The starting design was a 93-residue minibinder, modeled against a diguanylate cyclase (GGDEF) domain-containing protein from an unclassified Paenibacillus.

Target sequence: MTGDAVLKQVAGQTMLLAAGKGFAARYGGEEFAILYMGLEEDEVYRNVEEIREAVAAASYAELEGRGVTISVGLHRLHTSETKDMLFKKTDEALYAAKHSGKNRTVFI

Starting binder: MLSIKEQGKKYIKLFKRPLHFPMLNMDGSKSNPGEGAKLVFEVLDLLFEVFKNIKKYDKALEENGDDDDTEEALELYEKIVKYAKKFFKKINN

Here is the predicted structure of the unmutated complex.
């Protein structure tokens, strides 16, 4: 559905805007993850919002007037948590973002 | 040049700072963690190895009156430094 060029464009925007702030990587087909170390919650929120807004505002030549948006699930990791708890919490936040209207960030 | 103890304590401080792990999904996609997630899982495995050894370190200090020069503490500095260096190599690669 989403073309390879669109995916590359969204990935490029994500990498560019996360640079110097977090490690960004493609997680799956149309999913990305960012690891932020040492930034306060408001700084992290601001950066993911910059990415979300940039993706929503961009033009995508292959989509003939259609836009692309992303939804973001965000969870602060505590050293007492397990990897499974991290993924569960992040998935819950992402699910909430997608099911409350998409094109938004949910923090849990 | 930092000793293993100094390196270990530096990484302990660094990995105790705030960490956030947002996931971003393109709207309208069917998304599952998949084969493209290998790098993310490798990075997280290394991160949680560092956490595991920091937990052991904190417990060892608590049990030993905060003596950070015990043989146990020195072994934990080595493990923490090892996994932290692998972690940073992976995210900078």
């Amino acid at each position: 559905m989403t073309g390879d060029a669109v995916l590359k464009q969204v990935a490029g925007q994500t990498m560019l805007l996360a640079a110097g702030k977090g490690f960004a990587a493609r997680y799956g087909g149309e999913e990305f993850a960012i690891l932020y170390m040492g930034l306060e919650e408001d700084e992290v929120y601001r950066n993911v919002e910059e990415i979300r807004e940039a993706v929503a505002a961009a033009s995508y030549a292959e989509l003939e007037g259609r836009g692309v948006t992303i939804s973001v699930g965000l969870h602060r990791l505590h050293t007492s948590e397990t990897k499974d708890m991290l993924f569960k919490k992040t998935d819950e936040a992402l699910y909430a973002a997608k099911h409350s209207g998409k094109n938004r960030t949910v923090f849990i | 040049m930092l000793s293993i103890k100094e390196q270990g304590k530096k990484y302990i401080k660094l990995f105790k700072r705030p960490l956030h792990f947002p996931m971003l999904n393109m709207d309208g996609s069917k998304s599952n963690p998949g084969e493209g997630a290998k790098l993310v899982f490798e990075v997280l495995d290394l991160l949680f190895e560092v956490f595991k050894n920091i937990k052991k370190y904190d417990k060892a200090l608590e049990e030993n009156g905060d003596d950070d020069d015990t043989e146990e503490a020195l072994e934990l500095y080595e493990k923490i430094v090892k996994y932290a260096k692998k972690f940073f190599k992976k995210i900078n690669n």

Binder residues 19–26 formed a strand running between two stretches of the target, E30–Y36 and S71–L77, with backbone hydrogen bonds to both. The binder's second helix lay against target F23, Y27, K83 and L86, while its first and third helices met target M37. All structures and binding changes described here were computed, and none was checked by experiment.

The first mutant, F48D, left predicted binding about the same. In the second helix, phenylalanine had touched target L77, T82, K83 and L86. Aspartate kept only K83 but hydrogen-bonded to its backbone, perhaps offsetting the lost packing. The starting design remained the template, the best design so far.

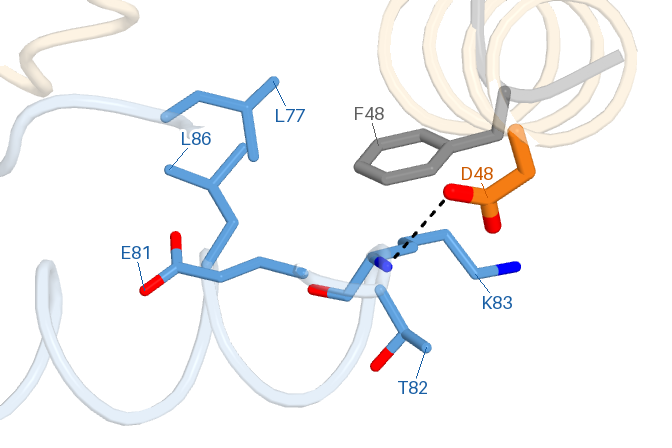
F48D near target L77, K83 and L86, with the old side chain gray, the new one orange and target residues blue. Here and below, any dashes link polar atoms that lie close in one sampled model; the description keeps to bonds found in a majority of the models.

P18I+D27Y+S29H made predicted binding much weaker. The pose shifted with these loop edits. Binder I18 lost the backbone bond to target G38, while H29 gained one to target E30. Binder Y27 traded hydrogen bonds around target T69 and S71 for contacts with T14 and F32. Losing that polar network may have mattered, but the edits were not tested separately.

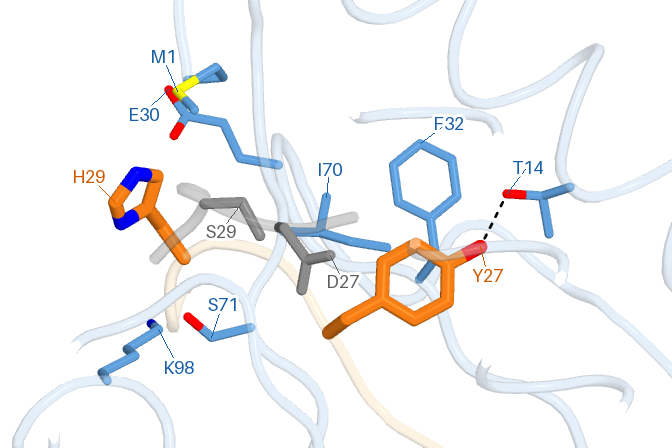
D27Y and S29H near target T14, E30, F32 and I70, with the old binder laid onto the new pose.

D27I was expected to hurt binding. Just past the binder strand, aspartate had hydrogen-bonded to target T69 and S71 and to the backbones of I70 and N103. Isoleucine only rested against target E30. Its side chain cannot accept hydrogen bonds, which suggested that this site preferred a compact polar group.

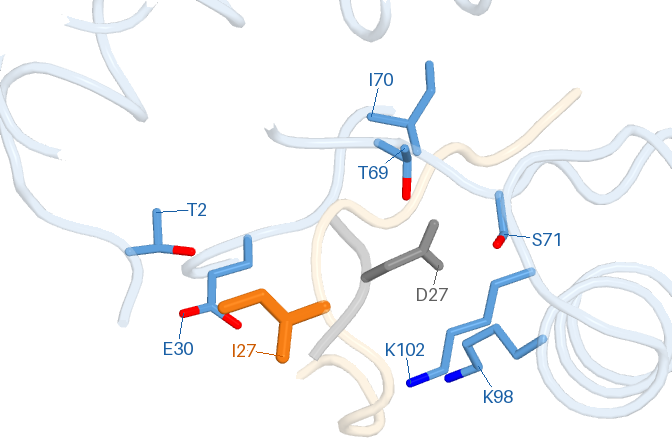
D27I beside target E30, T69, I70 and S71.

With P33I, predicted binding hardly moved. The loop proline had grazed target Y27 and E31, and isoleucine settled more firmly against Y27. Elsewhere, binder N25 gained contact with target K98, but binder L19 lost its packing against target L77.

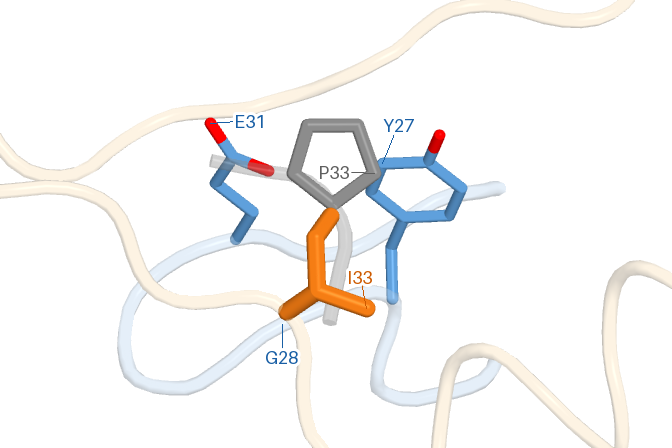
P33I near target Y27 and E31.

M26R also had little effect on predicted binding. At the strand's end, arginine gave up methionine's contacts with target T2 and V10, touched V68 and formed a salt bridge with E30. The backbone bond to E30 survived, so the side-chain changes may have balanced out.

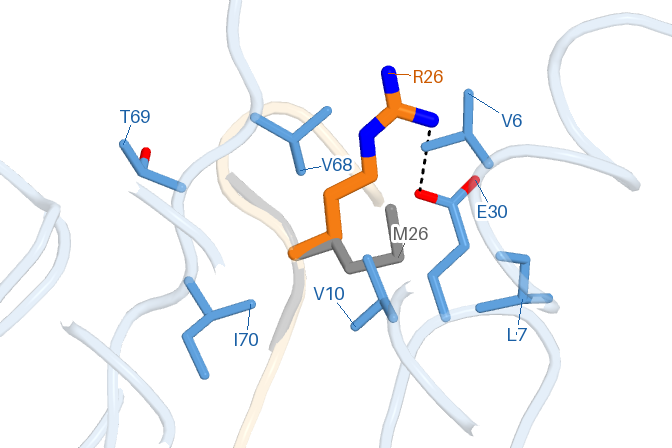
M26R among target V10, E30 and V68.

Predicted binding was stronger with E35P, which became the template. Neither residue made a lasting target contact from this loop position. Elsewhere, binder N25 reached target K98 and binder D27 formed a salt bridge with it. Proline may have helped by restricting the loop, though no direct contact explained the gain.

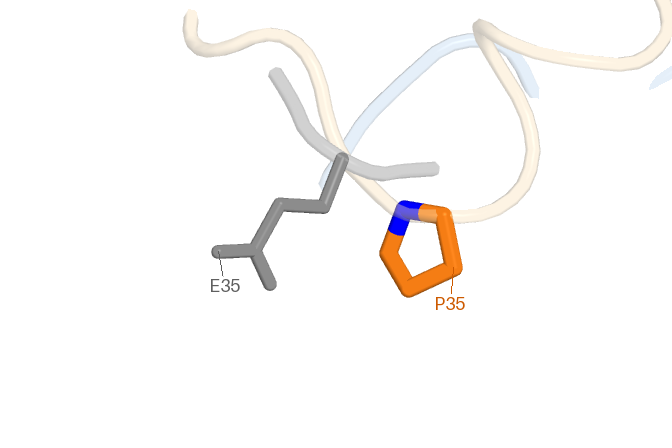
E35P, with no target residue close enough to draw.

P18Y+G36A+A37G was expected to hurt binding severely. Binder Y18 kept the backbone bond to target G38 but leaned on L39 and E40 instead of R76. In the loop before the second helix, A36 only skimmed target Y27, while G37 kept its backbone bond to that tyrosine but lost alanine's packing. Binder F41 lost the same ring. A looser hold there was one possible cause, but no single edit could be blamed.

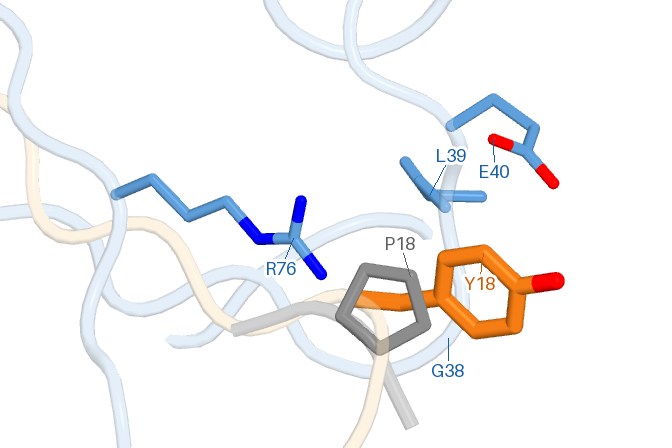
P18Y beside target G38, L39, E40 and R76.

F41N left predicted binding level with the template. The helix phenylalanine had lain against target Y27 and F87, whereas asparagine hydrogen-bonded to target K83. A polar contact apparently could stand in for the aromatic ones.

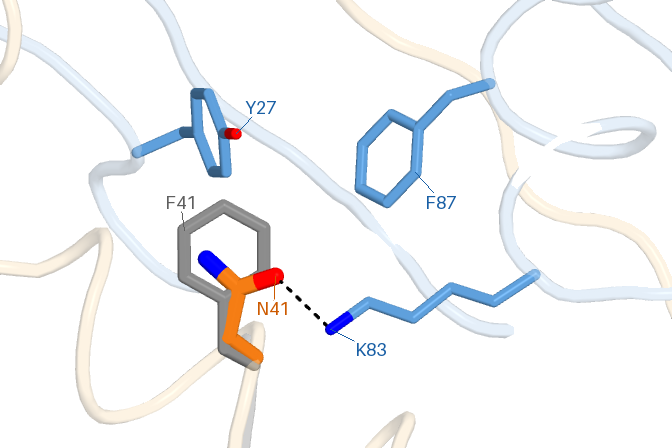
F41N with target Y27, K83 and F87.

H20I+N25S+F51N produced no clear change in predicted binding. On the binder strand, I20 lost side-chain contact with target Y36 and L74, and S25 lost target E31 while still hydrogen-bonding to K98. In the second helix, N51 largely let go of target L77 and T79. Both strand positions kept their backbone bonds, which may explain the tolerance.

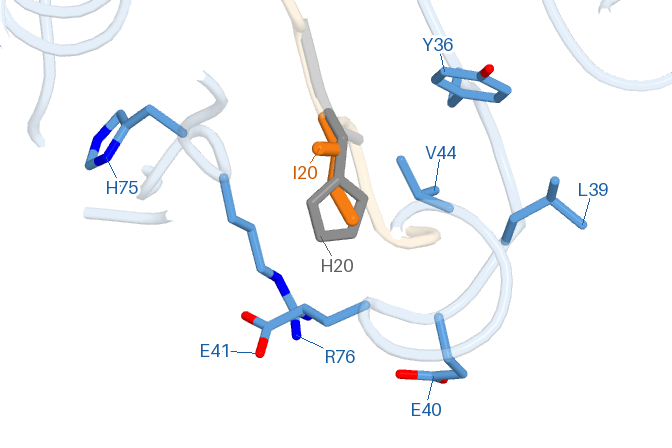
H20I among target Y36, E41, V44 and R76.

K55R was expected neither to help nor to hurt. Arginine preserved this helix position's hydrogen bond to the target T79 backbone and added packing against T79 and S80. Meanwhile, the salt bridge between binder D27 and target K98 disappeared. The template still carried only E35P.

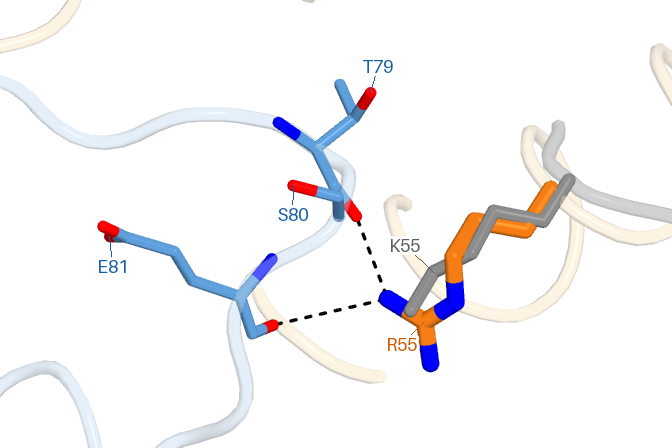
K55R next to target T79, S80 and E81.

P22A+F48D+K55R strengthened predicted binding, and all three edits entered the template. Binder A22 shed proline's packing against target I34, Y36, V48 and L74 but kept the backbone bond to I34. Binder D48 again bonded to the target K83 backbone, and R55 now reached the backbones of both target T79 and E81. Alanine may fit a paired strand more easily than proline. F48D and K55R had each been neutral alone, but P22A was never isolated, so the gain could have depended on the combination.

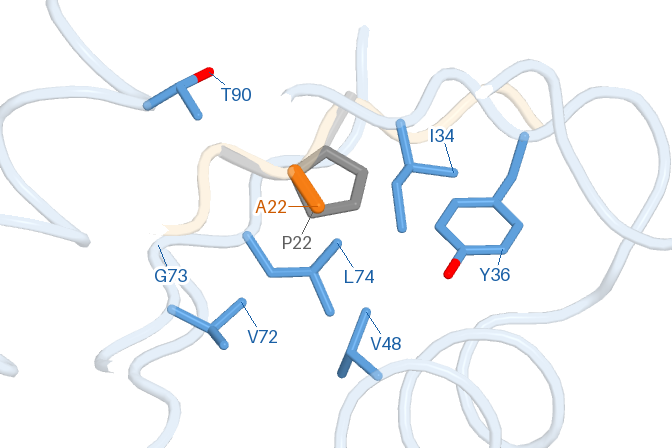
P22A surrounded by target I34, Y36, V48 and L74.

Against this template, L19F gave similar predicted binding. At the start of the strand, phenylalanine touched target M37 and L77 as leucine had, and kept the backbone bond to L77. The larger ring found no new partner.

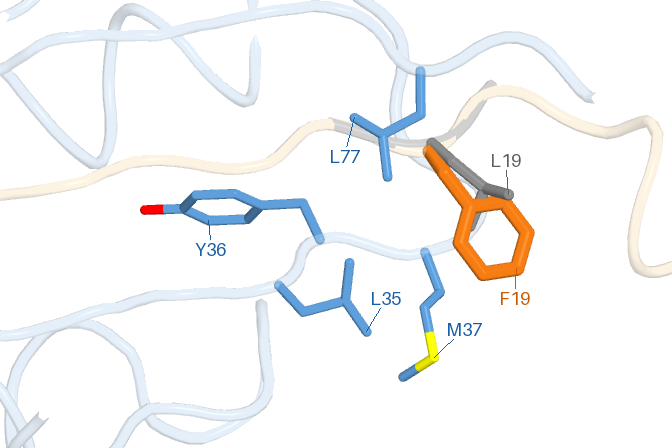
L19F near target M37 and L77.

G36A made no appreciable difference to predicted binding. Glycine in this loop had only brushed target R26 and Y27, and alanine stayed at the fringe of Y27. This hinted that the earlier loss with P18Y+G36A+A37G involved at least one of the other edits, although the template had since changed.

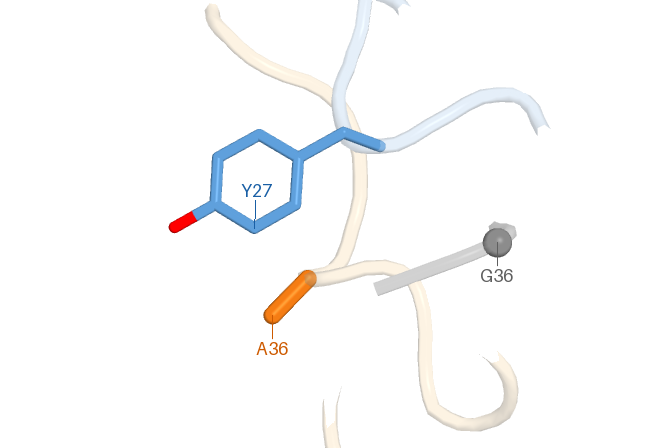
G36A near target Y27, with the old binder laid onto the new pose.

Predicted binding held steady with F21H. In the strand, histidine lost phenylalanine's contacts with target A33 and L35 but retained L77, T90 and the backbone bond to H75. A new hydrogen bond to target T90 may have compensated.

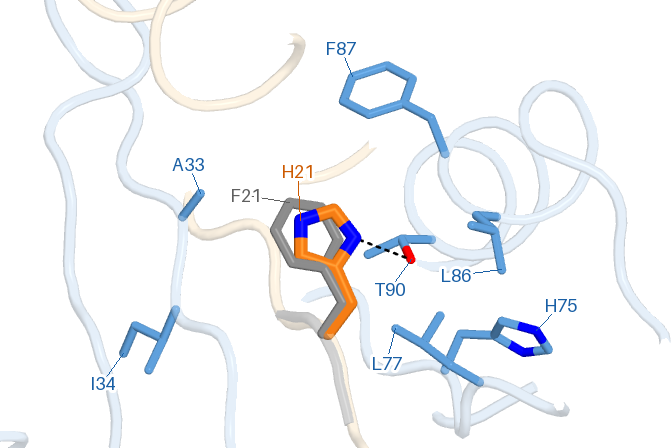
F21H among target A33, H75, L77 and T90.

A22G was likewise neutral for predicted binding. Removing the methyl group left the backbone bond to target I34 intact, suggesting that this strand position worked mainly through its backbone. The template kept alanine.

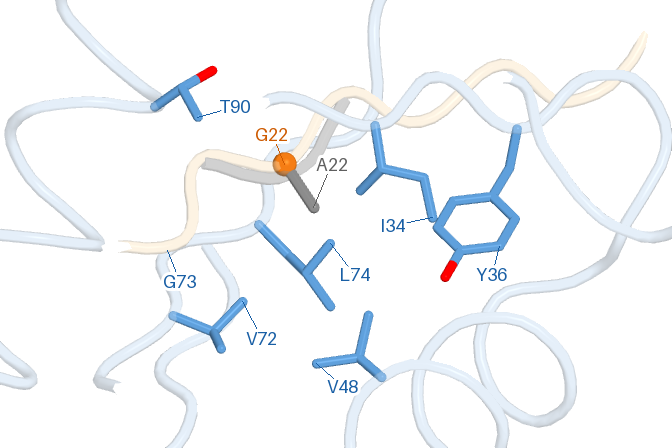
A22G with target I34, Y36 and L74.

L19N was expected to help binding and was carried forward. Asparagine retained leucine's contacts with target M37 and L77 and added a hydrogen bond to the G38 backbone. Next door, binder P18 gained a backbone bond to target L39 and contact with E40. Since phenylalanine had brought no benefit here, the amide's ability to fasten the strand's end probably mattered more than hydrophobic bulk.

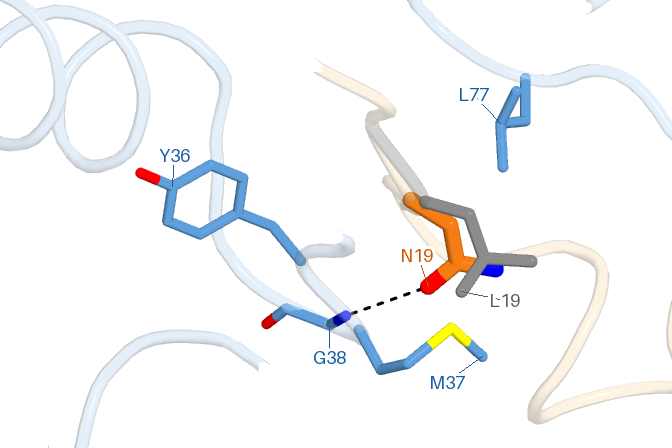
L19N beside target M37, G38 and L77.

The best design overall was L19N+P22A+E35P+F48D+K55R. Its predicted binding was much stronger than that of the starting design, and its interface was modeled with confidence.

Final binder: MLSIKEQGKKYIKLFKRPNHFAMLNMDGSKSNPGPGAKLVFEVLDLLDEVFKNIRKYDKALEENGDDDDTEEALELYEKIVKYAKKFFKKINN

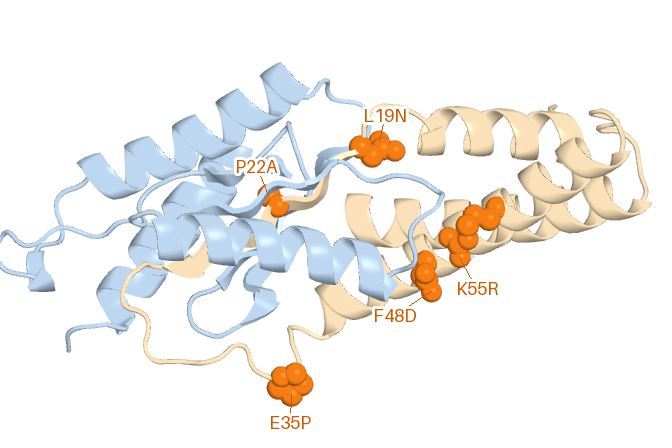
The final complex, with the target pale blue, the binder pale orange and side chains that differ from the start as orange spheres.

For this target, the predictions favored a binder strand at positions 19–26 with backbone pairing on both sides. They favored asparagine at 19 to reach the target G38 backbone, aspartate at 27 for the polar site around target T69 and S71, and proline in the loop at 35. A small residue at 22 did well alongside D48 and R55, which bonded to the target backbone between T79 and K83.

Hydrophobic binder residues supplied much of the remaining modeled interface, though these were never varied: M23 against target F87 and T90, L24 against target F32 and I34, and helix residues around target F23 and M37. Binder positions 21, 26 and 41 tolerated polar replacements, and extra bulk at 19 brought no predicted gain. The changes to avoid were a hydrophobic residue in place of D27 and the combined loop edits that replaced P18 along with either D27 and S29 or G36 and A37.